The target is a DUF2442 domain-containing protein from cf. Phormidesmis sp. LEGE 11477.

Target sequence: MAVYEDDRLAVSAHYLASSRELELTLDDGSRHLIPVDRLEMVESIADAYVLIAKPTDGQLSDVKVWGGGTAVYWEPIEQVFRVNELIAGVYGRPAWMESVSISV

Starting nanobody, numbered sequentially along the chain: QVQLVESGGGSVQAGGSLRLSCAASGSTSGIVNLGWFRQAPGKEREGVAALIVKSGTTYYADSVKGRFTVSLDNAKNTVYLQMNSLKPEDTALYYCAAIALVPIGGDGTRDKFYWGQGTQVTVSA

In silico complex, binder last:
């Protein structure tokens, strides 16, 4: 099994509203689809972190690649995810991952 | 938490040079990316330069390639942007930016991004 020791690099990121997926194209040409509703998106309220309201297609359409391609971000909703984590299927904290694995 | 403080902005004539500095403080051990963005009035914020901390790899917007250089002093947690051959279209508020792995509550961490307050660069014809 090959283990990448360098960052995987996205060259593009697009939101697919019809399926609510993030489409990543990496520098090796591979294409990955990430279900955005499985991503743990949080905000800080009164010294705690809580889930944000389910993002709309409008909010999700503004996804951009962070310089260098190591991450993607949604500035209006203040969310960033590293590409290596997304490709590995890591979408949030362990408790979150347990909760979304049930729905699959 | 990560705090980013920019300095070095100012006014310069076209063809001139400026060097921007950004000091990072707080929980800096988790920083994985550092870079510079800029925003001119009425425009979207755009990436100018980026540096991957682990590899030292740098990236530049096409509009600044060959004129701007990003660098990092790890000992000082300070990222620099050397801007040469400045043009009036480089006039903007320049933001230092970082991505860091930070605690977000409970038993885990998440990536977060941070912006500085910005430093104004004005290039006159």
């Amino acid at each position: 099994m090959a283990v990448y020791e360098d960052d995987r690099l996205a060259v593009s990121a697009h939101y697919l509203a019809s399926s609510r997926e993030l489409e990543l194209t990496l520098d090796d040409g591979s294409r990955h689809l990430i279900p955005v509703d499985r991503l743990e998106m949080v905000e800080s309220i009164a010294d705690a972190y809580v889930l944000i309201a389910k993002p709309t297609d409008g909010q999700l359409s503004d996804v951009k690649v962070w310089g260098g391609g190591t991450a993607v971000y949604w500035e209006p909703i203040e969310q960033v995810f590293r590409v290596n984590e997304l490709i590995a299927g890591v979408y949030g904290r362990p408790a979150w991952m347990e909760s979304v694995s049930i729905s699959v | 938490q990560v705090q980013l403080v920019e300095s070095g902005g100012g006014s310069v004539q076209a063809g001139g040079s400026l060097r921007l500095s950004c000091a990072a403080s707080g929980s800096t051990s988790g920083i994985v990316n550092l870079g510079w963005f800029r925003q001119a009035p009425g425009k979207e914020r755009e990436g100018v330069a980026a540096l991957i901390v682990k590899s030292g790899t740098t990236y530049y917007a096409d509009s600044v390639k060959g004129r701007f250089t990003v660098s990092l002093d790890n000992a000082k947690n300070t990222v620099y942007l050397q801007m040469n051959s400045l043009k009036p279209e480089d006039t903007a508020l320049y933001y230092c930016a970082a991505i860091a792995l930070v605690p977000i509550g409970g038993d885990g961490t998440r990536d977060k991004f941070y912006w500085g307050q910005g430093t104004q660069v004005t290039v006159s014809a």

Every structure here is computed, and every statement about binding is inferred from those models rather than measured.

## Variant 1: G105V

G105, in the binder's CDR3, makes a backbone hydrogen bond to R93 in a target loop. With valine in its place, predicted binding is weaker than that of the starting design, which remains the reference. V105 finds no lasting contact, and the neighbouring I104 loses the target's V42. Glycine allows backbone shapes that a branched residue resists, so valine probably disturbs this stretch of CDR3.

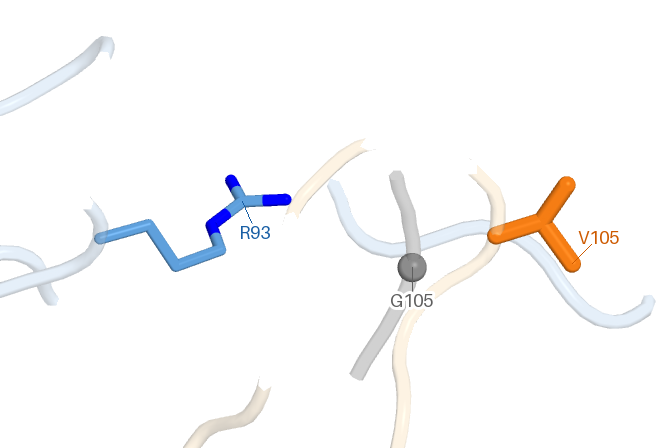
G105V beside target R93, with the old side chain in gray, the new one in orange and target residues in blue. In every panel, a dashed line is a polar contact in that particular model; only those that persist from model to model count as bonds in the text.

## Variant 2: L101F and G108Q

Both mutations enlarge CDR3 residues at the edge of the interface: L101 grazes the target's R82, and G108 its R93. Computed binding goes down. F101 and Q108 now rest against those arginines, but binder I104 moves from the target's V42 and R93 toward D47 and A48, and binder A97 leaves target W66. The added contacts may not repay that rearrangement, though neither mutation can be blamed individually.

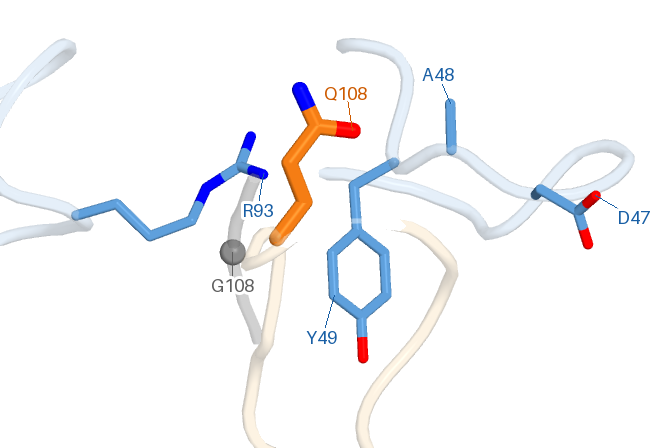
G108Q with target D47, A48, Y49 and R93, the old binder superimposed on the new pose.

## Variant 3: I104V and D111F

In CDR3, I104 nestles among the target's V42, Y49 and R93, while D111 forms a salt bridge with its R82. Shortening the first and making the second aromatic gives what is expected to be a weaker binder. V104 keeps Y49 and R93 but no longer reaches V42, and F111 lies against R82 without pairing with its charge. Either change could account for the decline.

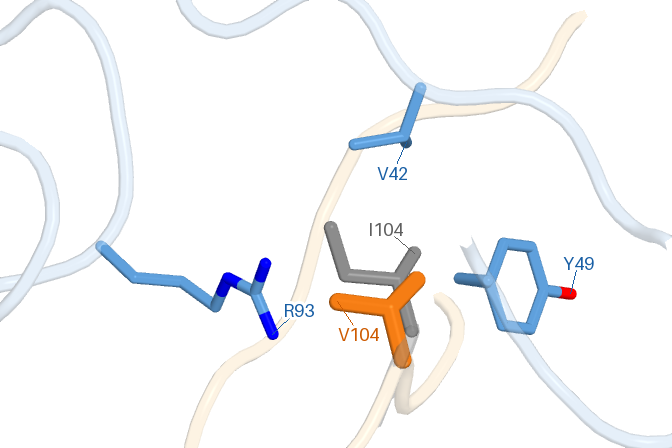
I104V with target V42, Y49 and R93.

## Variant 4: I99T

The CDR3 residue I99 sits against W66 and V80, hydrophobic side chains on the target's strands. Threonine here reduces predicted binding. T99 hydrogen-bonds to W66 but gives up the nonpolar contact with both residues. The likely lesson is that this surface gains more from being covered by a hydrocarbon side chain than from a new polar bond.

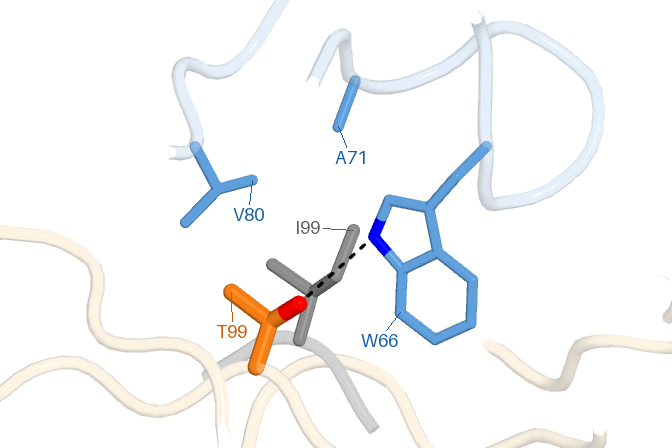
I99T with target W66, A71 and V80.

## Variant 5: D107E

D107 in CDR3 only brushes the target's R93, P94 and A95. When it is lengthened to glutamate, predicted binding is essentially unchanged, and the reference stays. E107 touches target A48 and makes a salt bridge and a backbone hydrogen bond with R93. Meanwhile, binder I104 trades V42 and R93 for the target's D47 and A48, so gains and losses plausibly cancel.

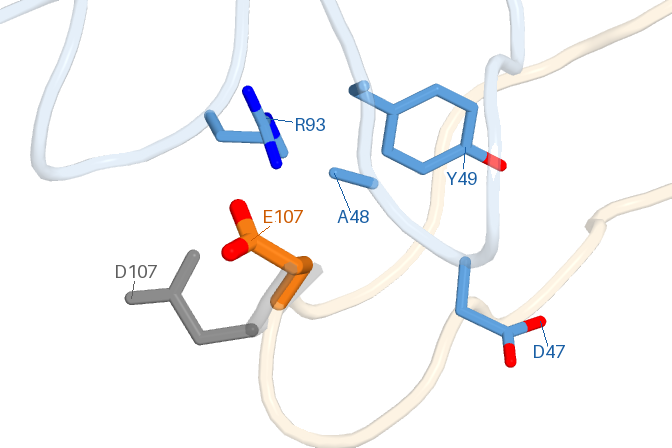
D107E with target D47, A48, Y49 and R93, the old binder overlaid on the new pose.

## Variant 6: A98Y and F113L

A98, early in CDR3, has only glancing contact with target W66. F113, near the loop's end, spreads across the target's W66, Y73, E75, E78, Q79 and V80. With both mutated, computed binding stays about level, and the pair is not kept. Y98 has no stable partner, while L113 retains the hydrophobic W66, Y73 and V80. The phenylalanine's polar neighbours may contribute little, although one mutation could be masking the other.

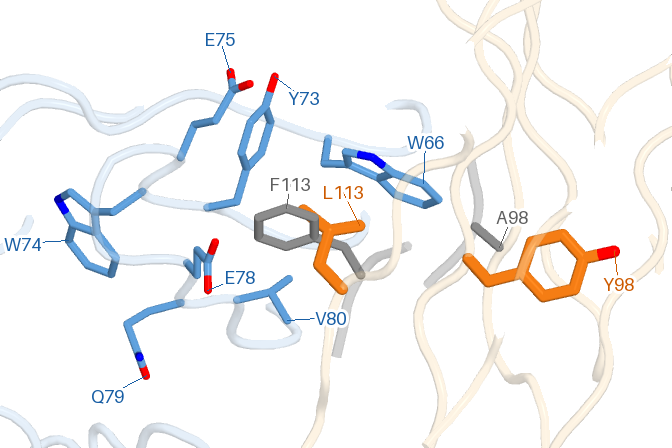
F113L and A98Y with target residues including W66, Y73, E75 and V80.

## Variant 7: G105Y and F113W

Large aromatics replace G105, whose backbone bonds to target R93, and F113, which covers the patch around target Y73 and V80. Predicted binding is reduced. The model cannot place this variant on the target with confidence, so its contacts offer no explanation. Crowding at either position is possible.

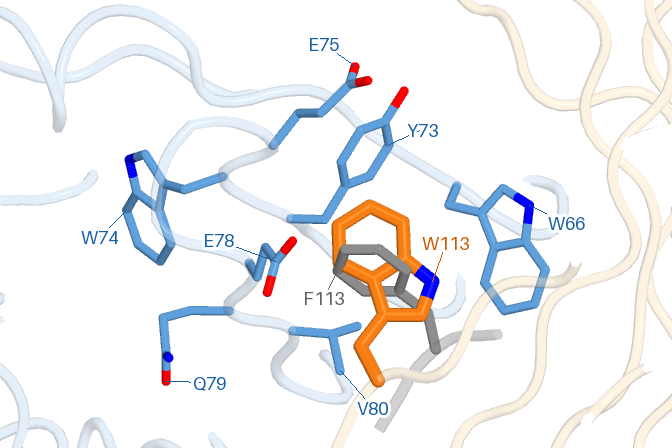
F113W with target residues including W66, Y73, E75 and V80.

## Variant 8: F113L

Here leucine alone replaces F113, the ring spanning the target's W66, Y73, V80 and nearby polar residues. Computed binding goes up, and this variant becomes the reference. L113 confines itself to Y73 and V80. A compact aliphatic side chain may fit that patch better than a ring that also presses on acidic E75 and E78. The result also suggests that A98Y offset the benefit in variant 6.

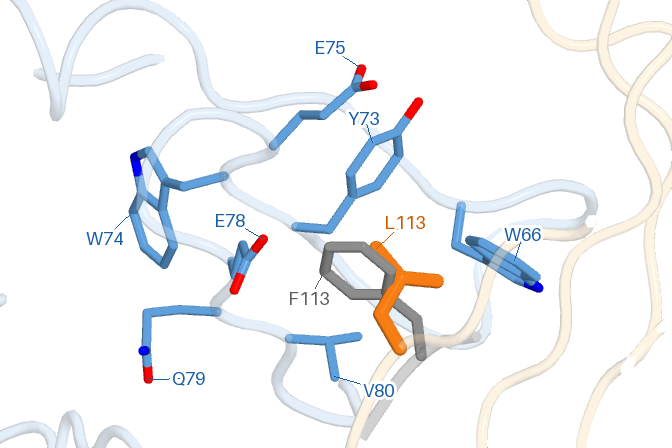
F113L with target residues including Y73, E75, E78 and V80.

## Variant 9: D107E and D111P

In the new reference, binder D107 rests on target P94, and D111 still pairs with target R82. Mutating them to glutamate and proline improves predicted binding, and both are carried forward. E107 stays on P94, while P111 gives up the salt bridge and lies against V80 and R82.

Nonpolar contact with V80 may be worth more than the charge pair, which must compete with water. D107E was neutral on the starting design, which hints that position 111 matters more, but D111P is not tested alone.

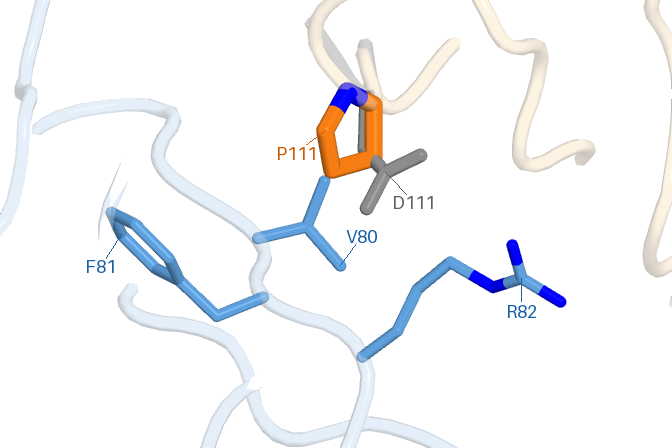
D111P with target V80, F81 and R82.

## Variant 10: I104T and T109V

These CDR3 mutations make I104, set among target V42, Y49 and R93, smaller and polar, and make T109, which skims R93, nonpolar. The variant is expected to be a weaker binder. T104 holds only Y49, binder G105 loses its hydrogen bond to R93, and V109 remains peripheral. The contacts point toward position 104, as they may in variant 3, but both tests include a second mutation.

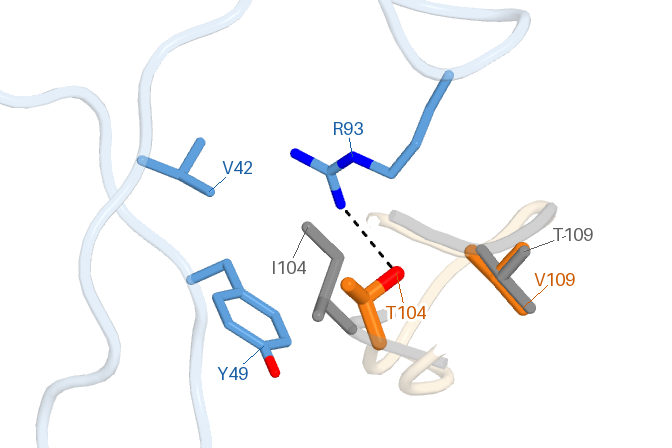
I104T and T109V with target V42, Y49 and R93.

## Variant 11: A50Y and P111Y

Tyrosines replace A50 in CDR2, which meets the target's G67, and P111 in CDR3, which meets its V80 and R82. Predicted binding is far weaker. Y50 contacts target W66, G67 and G68, while Y111 leaves V80, keeps R82 and hydrogen-bonds to E85. Binder I104, E107 and R110 lose the target's V42, P94 and G92, respectively. One or both rings may be too bulky, levering CDR3 out of position despite their own new contacts.

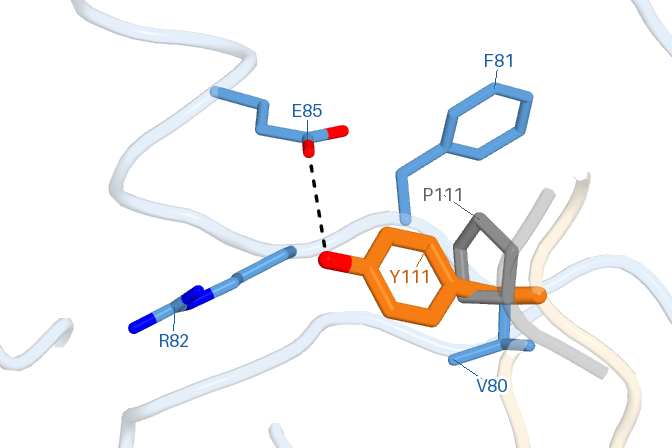
P111Y with target V80, F81, R82 and E85.

## Variant 12: N33L

N33 in CDR1 touches target W66 and hydrogen-bonds to T70. Leucine leaves predicted binding much the same and is not adopted. L33 contacts W66 and G67 but cannot make the hydrogen bond. Elsewhere, binder S55 gains target Y4, while binder I52 loses target T70 and I104 loses V42 and R93. The exchange appears roughly even, suggesting that the hydrogen bond is replaceable.

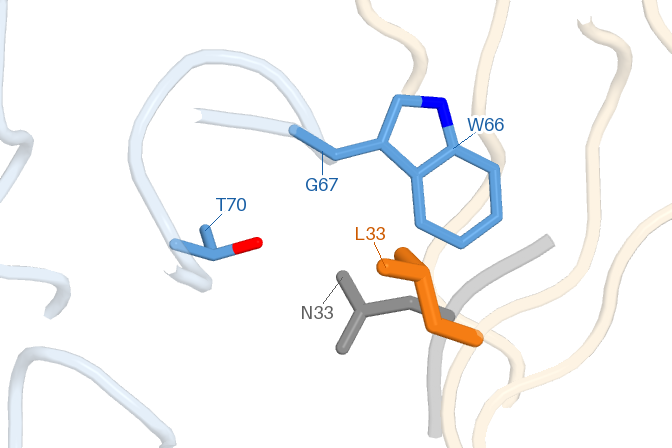
N33L with target W66, G67 and T70.

## Variant 13: P111S

Serine replaces the binder's proline beside target V80 and R82. Computed binding holds about steady, so the reference keeps P111. S111 still touches V80, though not R82. Proline's rigid ring therefore seems dispensable. Proline and serine are both small and uncharged, and both reach V80, which may be what this position needs.

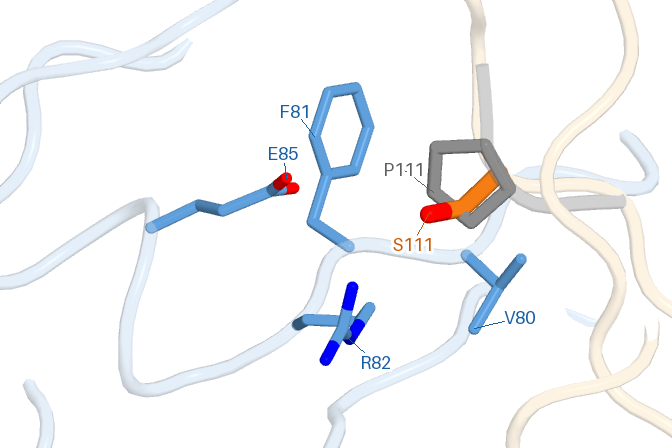
P111S with target V80, F81, R82 and E85.

## Variant 14: R110M and K112I

Two positive CDR3 residues become hydrophobic. R110 lies along the target's E40, F81, G92 and R93, with salt bridges to E40 and E85, while K112 makes only slight contact with V42, E78 and V80. Predicted binding is stronger, and the pair enters the reference.

M110 keeps E40, G92 and R93 without the salt bridges, and I112 settles against target Y49. The new nonpolar contact probably helps. Methionine may also preserve much of arginine's packing without placing a positive charge beside target R93.

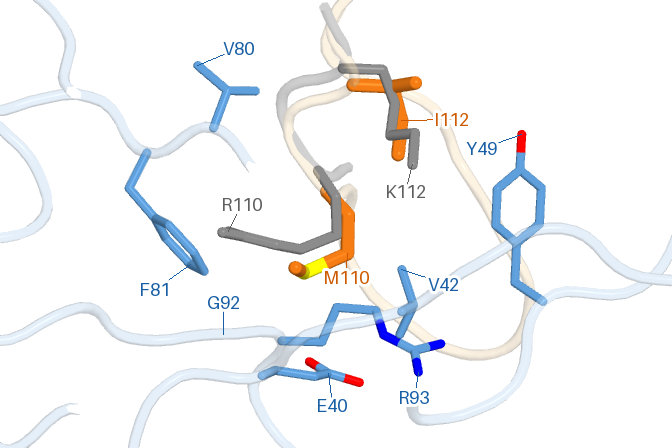
R110M and K112I with target residues including E40, Y49, G92 and R93.

## Variant 15: I112K

Binder I112, which leans on target Y49, reverts to lysine while M110 stays. Computed binding falls, so isoleucine is retained. K112 hydrogen-bonds to the backbone of target V42 but loses Y49. This reversal isolates a contribution from position 112, where hydrophobic contact with the aromatic ring apparently outweighs a polar bond.

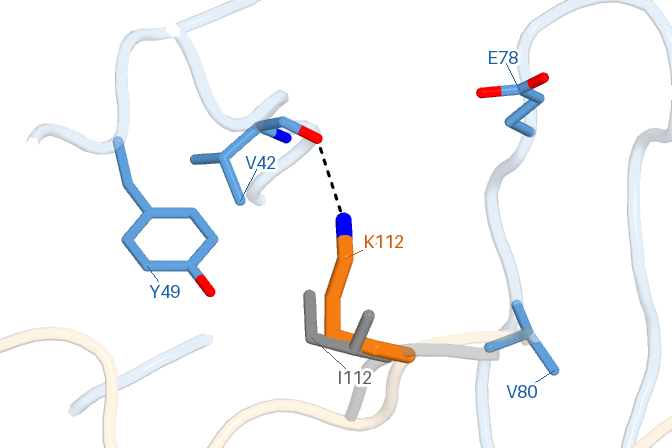
I112K with target V42, Y49, E78 and V80.

## Variant 16: G105Y

Tyrosine is now the sole mutation at binder G105, the backbone partner of target R93. Predicted binding is reduced. Y105 keeps the hydrogen bond, so the contacts do not explain the loss. Since valine also lowers computed binding here, the loop may depend on glycine's small size or backbone freedom.

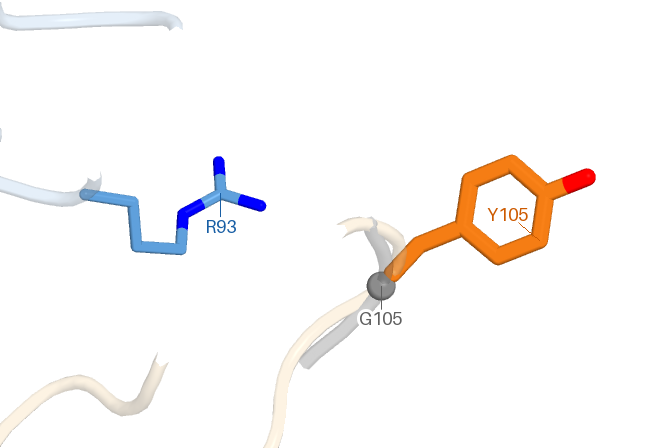
G105Y with target R93.

## The resulting design

The best design overall is variant 14, carrying D107E, R110M, D111P, K112I and F113L, all in CDR3. Its predicted binding is far stronger than that of the starting design, and its interface is modelled with confidence.

Final sequence: QVQLVESGGGSVQAGGSLRLSCAASGSTSGIVNLGWFRQAPGKEREGVAALIVKSGTTYYADSVKGRFTVSLDNAKNTVYLQMNSLKPEDTALYYCAAIALVPIGGEGTMPILYWGQGTQVTVSA

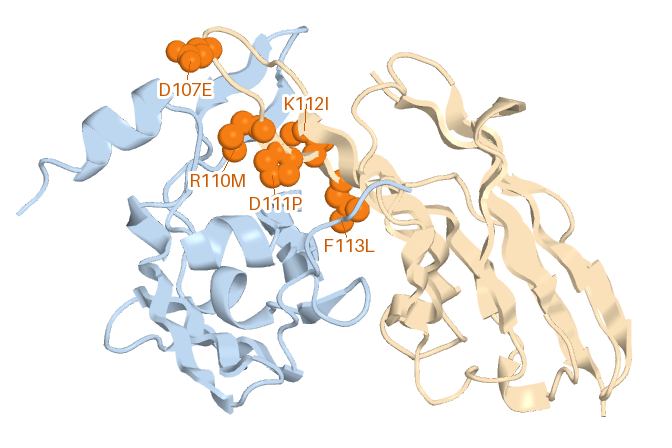
The whole final complex, with the target in pale blue, the binder in pale orange and side chains that differ from the start as orange spheres.

## What the target wants

The predictions favor moderately sized hydrophobic side chains on the target's W66, Y73, V80 and Y49. The best-supported binder choices are I99 on W66 and V80, L113 on Y73 and V80, and I112 on Y49. Binder N33, F37, A50 and A97 also surround W66, and framework residues E44 and R45 form salt bridges with target K64 and E75, although those charge pairs go untested.

Near the target's G92 and R93, the models favor glycine at binder position 105 and accommodate methionine at 110. Isoleucine at 104, reaching target V42, Y49 and R93, also appears worth keeping, though the evidence comes from paired mutations. Position 111 seems to suit a small, uncharged residue beside V80, and positions 33 and 107 tolerate the substitutions tried.

The predictions argue against polar replacements at 99 and 112 and against valine or tyrosine at 105. Added aromatic bulk deserves caution, since no variant introducing it improves computed binding. Extra hydrogen bonds and salt bridges do not ensure a predicted gain either: on this target, close nonpolar fit is the better guide.